# Antibody recognition of a PadR-like transcriptional regulator

The target was a PadR-like family transcriptional regulator from Bacillota: MNELILKKYIPMTETTYYTLLALNEPRHGYAIMQFISELTQKRIQMGTGTLYTMLGRLVEDRLIKIVSQDSVKKVYHITEEGNELIKMEIDRLTHQLENGEQIYGK

The starting binder was an antibody Fv: VH: QVQLVQSGAEVKKPGASVKVSCKASGYTFIVYNIHWVRQAPGQGLEWMGYINPYNGDTKYNEKFKGKATMTSDTSASTAYMELSSLRSDDTAVYYCARSGYYRQYLDYWGQGTTVTVSS VL: DIVMTQSPSTLSASVGDRVTITCKASQSIKKLLAWYQQKPGKAPKLLISDAKTLQSGVPSRFSGSGSGTEFTLTISSLQPDDFATYFCQQYKTLPLTFGQGTKLEIK

Computed backbone of the complex, before any changes:
Amino acid sequence: MNELILKKYIPMTETTYYTLLALNEPRHGYAIMQFISELTQKRIQMGTGTLYTMLGRLVEDRLIKIVSQDSVKKVYHITEEGNELIKMEIDRLTHQLENGEQIYGK
Amino acid sequence: QVQLVQSGAEVKKPGASVKVSCKASGYTFIVYNIHWVRQAPGQGLEWMGYINPYNGDTKYNEKFKGKATMTSDTSASTAYMELSSLRSDDTAVYYCARSGYYRQYLDYWGQGTTVTVSS
Amino acid sequence: DIVMTQSPSTLSASVGDRVTITCKASQSIKKLLAWYQQKPGKAPKLLISDAKTLQSGVPSRFSGSGSGTEFTLTISSLQPDDFATYFCQQYKTLPLTFGQGTKLEIK
């Protein structure tokens, strides 16, 4: 993973963040949308077009990979580089939360 | 598979310098800080400082400012610590270890480098 | 500097025992505490981060608890491989500081 990828994805958009979380396990596109909706209690409901455009970009940037496909659907999974990136973002968010709690007393 | 491999044992005389290396593999070197931790014979663990290999930032434990200099070579995925003006009480095992940038728990450690300072 | 104080300094126990090691911080570190195991001649090994989060590959008999200023490491049923020195470490504030260590010995 190089500096250009770090600059492109850190800080991470919410939709990218939850898509990478969903791909901690192999999933096809509709399963990704369902997982995100359930995890966020329906706060985030991604459209199909938006999702597949993002998946294409994430594959091109080697943050996810296609692990199987047939004539109907592709199954995606996070790569080692994608895991490094999501862990870096989790660390950043944890620090941001701590700074906020320190200032607002909880 | 994450691995930190340190340079071999060193025997030095008082007043000399030593430079310990820590070569990282199995992960993206620039996304973790590299820390140096000292353990004198029969003693506990003492944090010396860290370097951020992405931007070169260093933080030193005040006790080791002027004694230790931490650097990195991103192209070699290697961190270095140089100890100057060695004294007998600098005799210790020196570890490198990595952490995330903000939550700085040390998830992988090098095998340690024994530095012995004797007259 | 945040002072980390471990107790006991030495603990004698038998295989199968439940043991508890305590770590006290001189000021609140919230949950920003790690536990390490070190065997003679070896580097420390991370067991637990964020007070309670068990690291991958660490046996489930290890557990952590606490927040604020008091923390515990518990081994529910001691195994021969668990005889070692244990250190806590805070990462709330620089400089990072370790407890003095607890040596767990076979009785």

The site combined the target's N-terminus, including Met1, Glu3 and Leu6, with a helical stretch from Glu84 to Glu98. Heavy-chain loops CDR-H1 and CDR-H2 covered the N-terminal part, CDR-H3 lay around target Asp91, and light-chain Leu32 reached target Glu98. Numbering is sequential along each chain.

All structures and outcomes here were computed, and no binding was measured. Each trial was compared with the reference, the best design up to that point.

## 1. Heavy-chain G26A

With G26A, engagement with the target was predicted to be preserved. Neither glycine nor alanine made a lasting contact from this CDR-H1 position, and the starting design remained the reference.

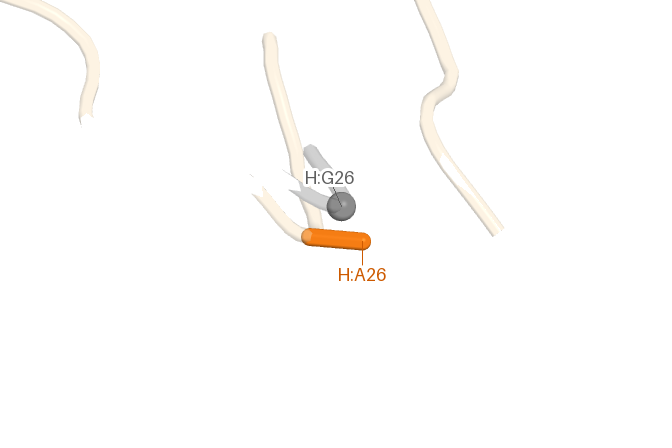
Heavy-chain G26A, with no target residue in range; close-ups show old side chains in gray, new ones in orange and target residues in blue. Throughout, dashed lines are the polar contacts of just the one model drawn; the text goes by what most predictions agree on, which may be fewer bonds.

## 2. Heavy-chain G100R

The verdict on G100R was poorer predicted binding. The CDR-H3 glycine had only grazed target Asp91. Arginine might have paired with that acid, but the complex could not be modelled reliably, so no contacts explained the loss. Glycine stayed.

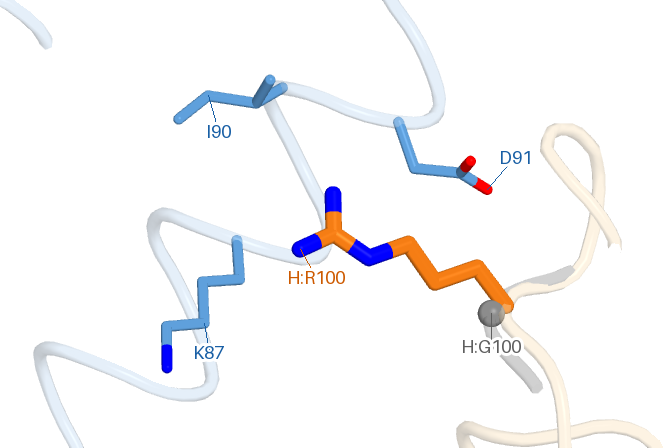
Heavy-chain G100R beside target Lys87, Ile90 and Asp91.

## 3. Heavy-chain Y54R

When Y54R entered the binder, predicted affinity rose. The CDR-H2 tyrosine had rested against target Glu3 and Leu6. Arginine kept the Leu6 contact and formed a salt bridge with Glu3. Its hydrocarbon stem and positive tip probably suited this pairing of nonpolar and acidic neighbours. The variant became the reference.

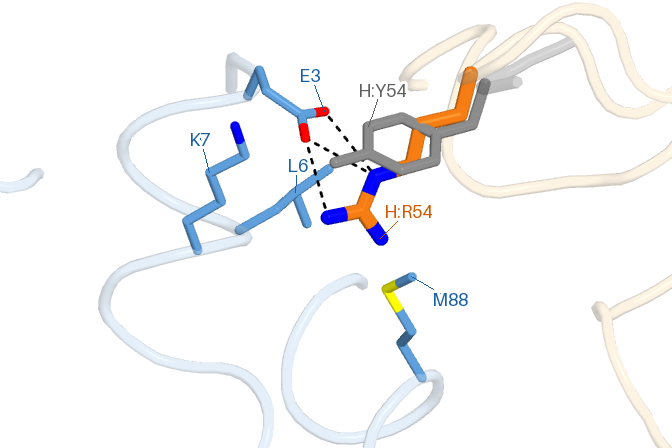
Heavy-chain Y54R with target Glu3, Leu6, Lys7 and Met88.

## 4. Heavy-chain Y27H+V31I+Y102K

With Y27H+V31I+Y102K, engagement was expected to be severely impaired. In the reference, heavy-chain Tyr27 skimmed target Glu84, Val31 lay against target Leu6 and Met88, and Tyr102 against target Asp91, Arg92 and His95. The variant gave no dependable pose, and no single change could be blamed. All were discarded.

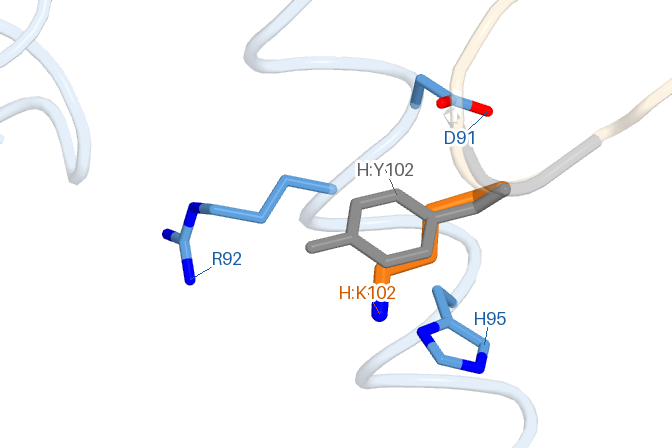
Heavy-chain Y102K, overlaid on the earlier pose, with target Asp91, Arg92 and His95.

## 5. Heavy-chain G100Y

The computed result of G100Y was improved binding. Tyrosine packed against target Lys87 and Asp91, and heavy-chain Arg103 gained packing against that aspartate. An uncharged side chain apparently filled space that glycine had left empty. The change joined Y54R in the reference.

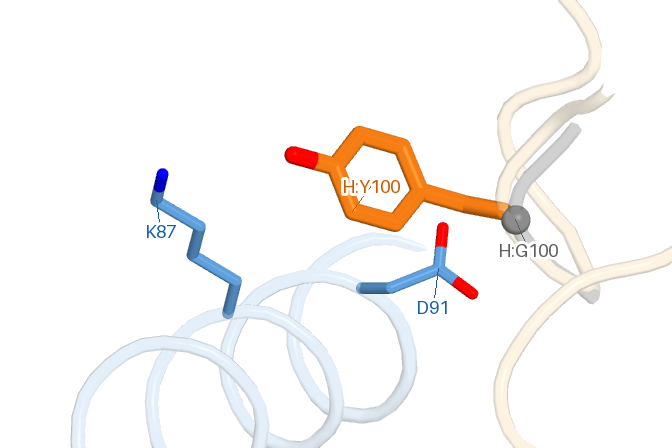
Heavy-chain G100Y with target Lys87 and Asp91.

## 6. Heavy-chain R103W

When R103W was introduced, predicted affinity fell sharply. The CDR-H3 arginine had held target Asp91 through a salt bridge and a backbone hydrogen bond while leaning on target Thr94. With tryptophan, the binder could not be placed with confidence. Loss of the charge pair was a plausible cause, and arginine was retained.

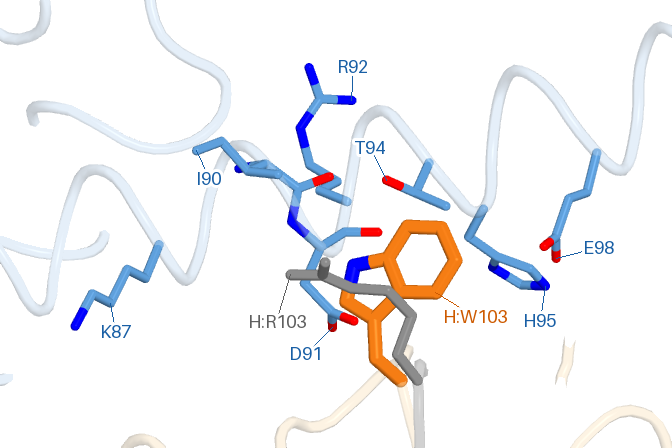
Heavy-chain R103W, overlaid on the earlier pose, near target Asp91 and Thr94.

## 7. Heavy-chain Y100R

Once the binder took on Y100R, its modelled engagement was greatly impaired. Arginine still lay against target Lys87 and Asp91, but it brought a positive charge close to the lysine, and heavy-chain Arg103 lost its packing against the aspartate. Repulsion probably outweighed any attraction to the acid. The reference kept tyrosine.

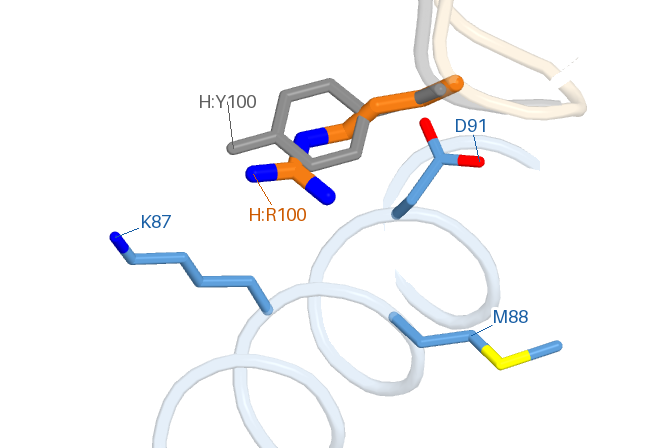
Heavy-chain Y100R among target Lys87, Met88 and Asp91.

## 8. Heavy-chain R54K

For R54K, the prediction was poorer binding. Lysine kept neither the salt bridge to target Glu3 nor the contact with target Leu6. Heavy-chain Ile30 and Tyr101 also lost their packing against target Leu6 and Met88, respectively. Charge alone seemed insufficient, perhaps because lysine lacks arginine's reach and broad hydrogen-bonding tip. The change was dropped.

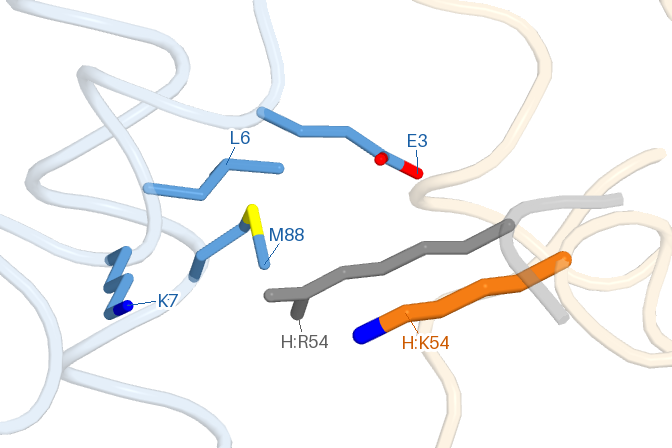
Heavy-chain R54K with target Glu3, Leu6, Lys7 and Met88.

## 9. Heavy-chain N33Y+Y100L + light-chain L32K

When heavy-chain N33Y+Y100L and light-chain L32K went in together, predicted affinity rose. Light-chain Leu32 had by then only brushed target Glu98, whereas lysine formed a salt bridge with it. Heavy-chain Leu100 kept the contact with target Asp91 but not Lys87, and heavy-chain position 33 made no stable contact before or after. Elsewhere in that chain, Arg54 gained packing against target Glu3, while Arg103 lost its packing against target Asp91.

The new salt bridge may have contributed, but its effect was not isolated. All three changes passed into the reference.

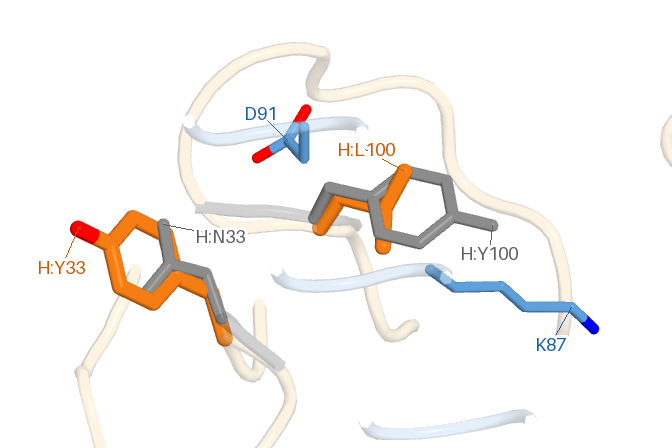
Heavy-chain N33Y+Y100L with target Lys87 and Asp91.

## 10. Heavy-chain R103V

With R103V, engagement was predicted to be badly impaired. The short, neutral valine lost arginine's hold on target Asp91 and Thr94. The disturbance reached both ends of the site, as heavy-chain Val31 left target Leu6 and heavy-chain Tyr102 left target Glu98. This suggested that the arginine steadied the wider interface, and it was kept.

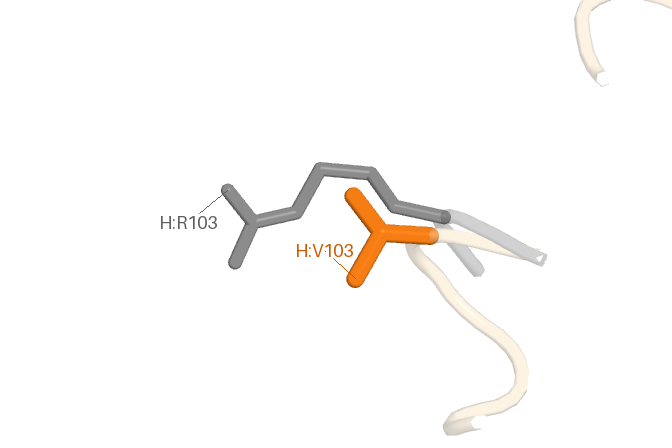
Heavy-chain R103V, with the old binder overlaid on the new pose and no target residue in range.

## 11. Heavy-chain Y101W

The verdict on Y101W was much poorer predicted binding. Tryptophan preserved the packing against target Met88 and the backbone hydrogen bond to target Asp91. However, neighbouring heavy-chain Tyr102 exchanged target Thr94 and Glu98 for Asp91 and Arg92, giving up its hydrogen bond to the glutamate. The larger ring may thus have acted indirectly, by displacing its neighbour. It was rejected.

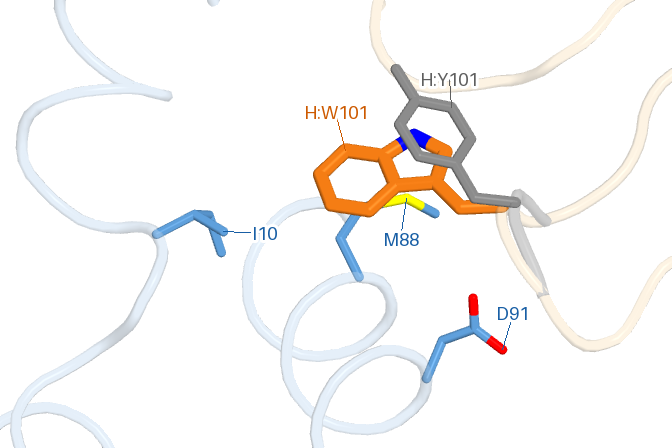
Heavy-chain Y101W with target Ile10, Met88 and Asp91.

## 12. Heavy-chain Y102T

When Y102T was made, computed affinity dropped steeply. Tyrosine had stretched across target Thr94, His95 and Glu98, hydrogen-bonding to the last. Threonine kept the His95 contact and the backbone bond to target Asp91, and added a hydrogen bond to that aspartate. This apparently could not replace the ring's reach along the helix, and tyrosine stayed.

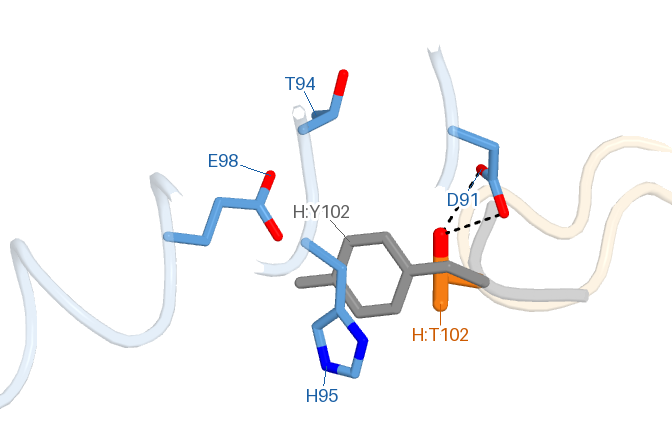
Heavy-chain Y102T with target Asp91, Thr94, His95 and Glu98.

## 13. Heavy-chain R103K

With R103K, engagement was expected to be impaired. Despite its charge, lysine did not hold target Asp91 or Thr94, and the binder moved. Heavy-chain Tyr33 gained a hydrogen bond to target His95, but CDR-H1 lost packing against target Met1 and Leu6. The geometry of arginine's guanidinium group seemed to matter, and the reference stood.

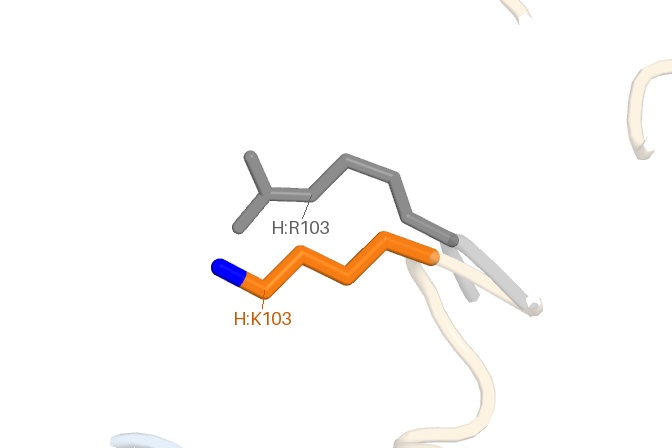
Heavy-chain R103K, with the old binder overlaid on the new pose and no target residue nearby.

## 14. Heavy-chain R103Y

The computed result of R103Y was far poorer binding. Tyrosine settled against target Lys87 and Ile90, and the salt bridge to target Asp91 was gone. The repositioned binder gained hydrogen bonds elsewhere, but heavy-chain Thr28 lost its hold on target Met1 and Glu84. The arginine again appeared to set the binder's position, and it remained.

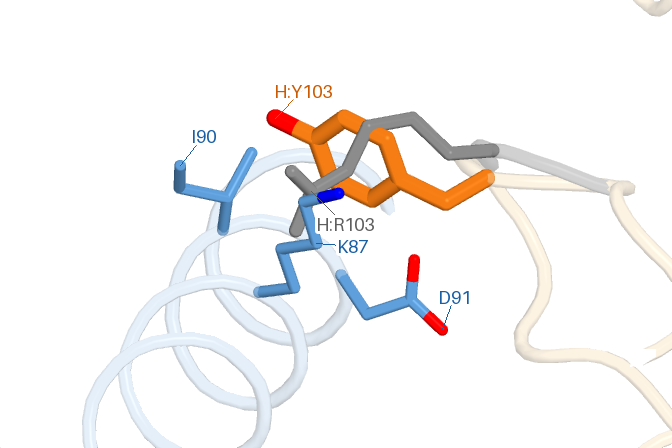
Heavy-chain R103Y, with the old binder overlaid on the new pose, near target Lys87, Ile90 and Asp91.

## 15. Heavy-chain Y102R

When Y102R entered the binder, predicted affinity fell heavily. The change removed the ring that had covered target Thr94, His95 and Glu98. Despite the nearby acids, arginine yielded no trustworthy pose, leaving the structural cause uncertain. It was not adopted.

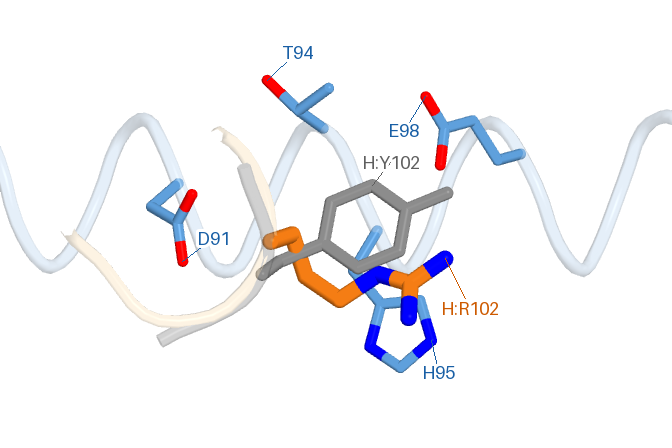
Heavy-chain Y102R with target Asp91, Thr94, His95 and Glu98.

## 16. Heavy-chain Y27E+T28N+V31Y

With Y27E+T28N+V31Y, modelled engagement was severely impaired. In CDR-H1, Glu27 was as peripheral as the tyrosine before it. Asn28 hydrogen-bonded to target Met1 and Glu84 but lacked threonine's backbone bond to the latter, and Tyr31 touched target Leu6 but no longer Met88. The binder shifted, and heavy-chain Ile30 and Arg54 both left target Leu6. Lost nonpolar packing may explain the result, though no change was isolated. None was kept.

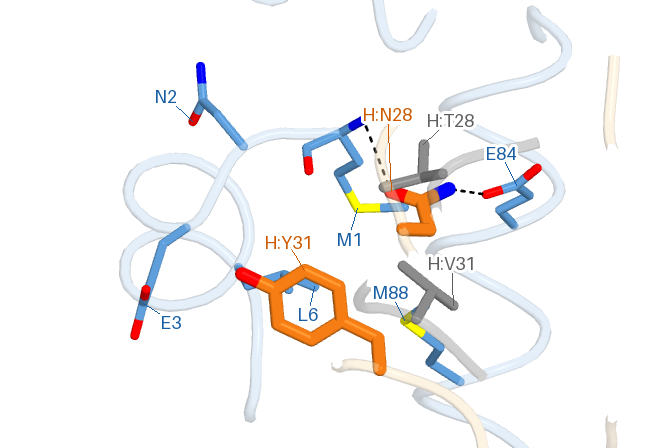
Heavy-chain T28N+V31Y near target Met1, Leu6, Glu84 and Met88.

## 17. Heavy-chain T28H+V31F+R54F

For T28H+V31F+R54F, the prediction was much poorer binding. Heavy-chain His28 left target Met1 for Asn2 and Glu81 while still bonding to Glu84. Heavy-chain Phe31 added target Glu84 and Leu85 to valine's contacts. However, heavy-chain Phe54 could not form the salt bridge to target Glu3, and heavy-chain Tyr102 lost target Thr94 and Glu98. Broader packing apparently did not repay these losses, and the set was discarded.

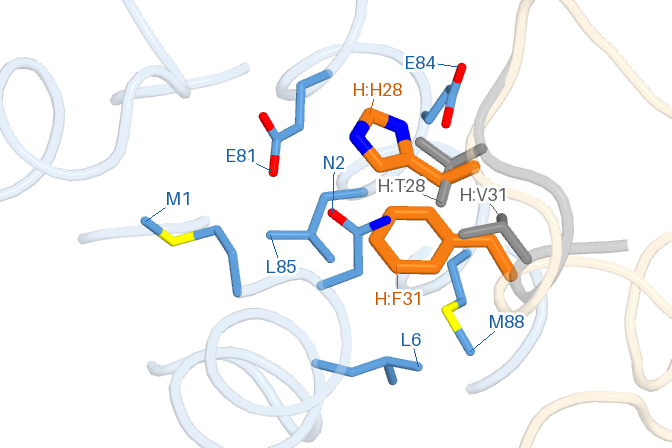
Heavy-chain T28H+V31F near target Asn2, Leu6, Glu81, Glu84, Leu85 and Met88.

## 18. Heavy-chain Y27R

When Y27R was introduced, predicted affinity fell. Tyrosine had scarcely met target Glu84. Arginine formed a salt bridge with target Glu81 and a backbone hydrogen bond with target Met1, but it also approached target Arg62, and heavy-chain Thr28 lost its hydrogen bonds to target Glu84. Repulsion and lost bonding probably outweighed the gains. The reference was unchanged.

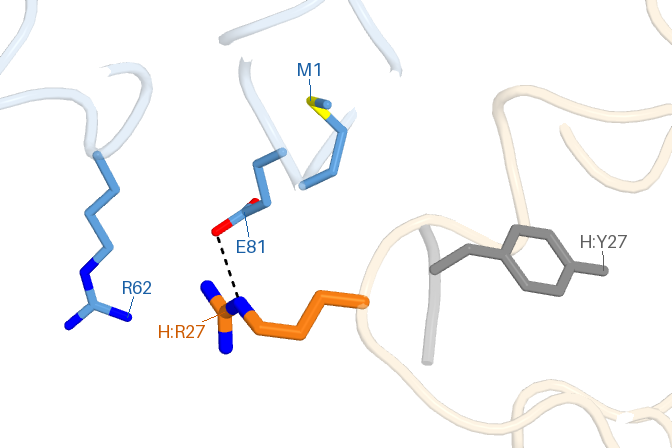
Heavy-chain Y27R, with the old binder overlaid on the new pose, near target Met1, Arg62 and Glu81.

## The final design and the target's preferences

The best design came from trial 9. It carried heavy-chain N33Y+Y54R+G100L and light-chain L32K, had a confidently modelled interface, and was predicted to bind far better than the start.

Final sequences: VH: QVQLVQSGAEVKKPGASVKVSCKASGYTFIVYYIHWVRQAPGQGLEWMGYINPRNGDTKYNEKFKGKATMTSDTSASTAYMELSSLRSDDTAVYYCARSLYYRQYLDYWGQGTTVTVSS VL: DIVMTQSPSTLSASVGDRVTITCKASQSIKKKLAWYQQKPGKAPKLLISDAKTLQSGVPSRFSGSGSGTEFTLTISSLQPDDFATYFCQQYKTLPLTFGQGTKLEIK

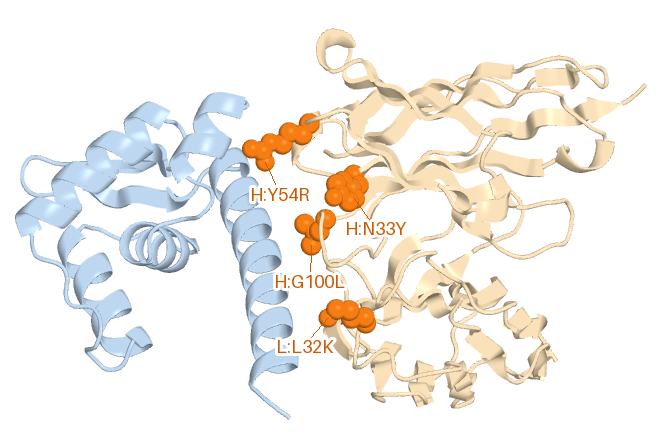
The final complex, with the target pale blue, the binder pale orange and side chains that differ from the start as orange spheres.

The predictions favored a CDR-H3 centred on target Asp91, which received backbone hydrogen bonds from heavy-chain Tyr101, Tyr102 and Arg103. Their side chains supplied, respectively, packing against target Met88, a ring reaching target Glu98, and a salt bridge to Asp91 itself. Every replacement tried at these positions fared worse. Heavy-chain position 100 accepted uncharged bulk, either tyrosine or, in combination, leucine.

Around this core, the favored design paired heavy-chain Arg54 with target Glu3 and light-chain Lys32 with target Glu98, although the lysine was never tested alone. It kept compact residues in CDR-H1, with Thr28 bonding to target Glu84 and Ile30 and Val31 covering target Leu6. Evidence against larger residues at heavy-chain positions 28 and 31 came only from combined changes.

The predictions disfavored lysine in place of heavy-chain Arg54 or Arg103, and arginine near target Lys87 or Arg62. They also disfavored new contacts gained at the expense of established salt bridges and hydrogen bonds.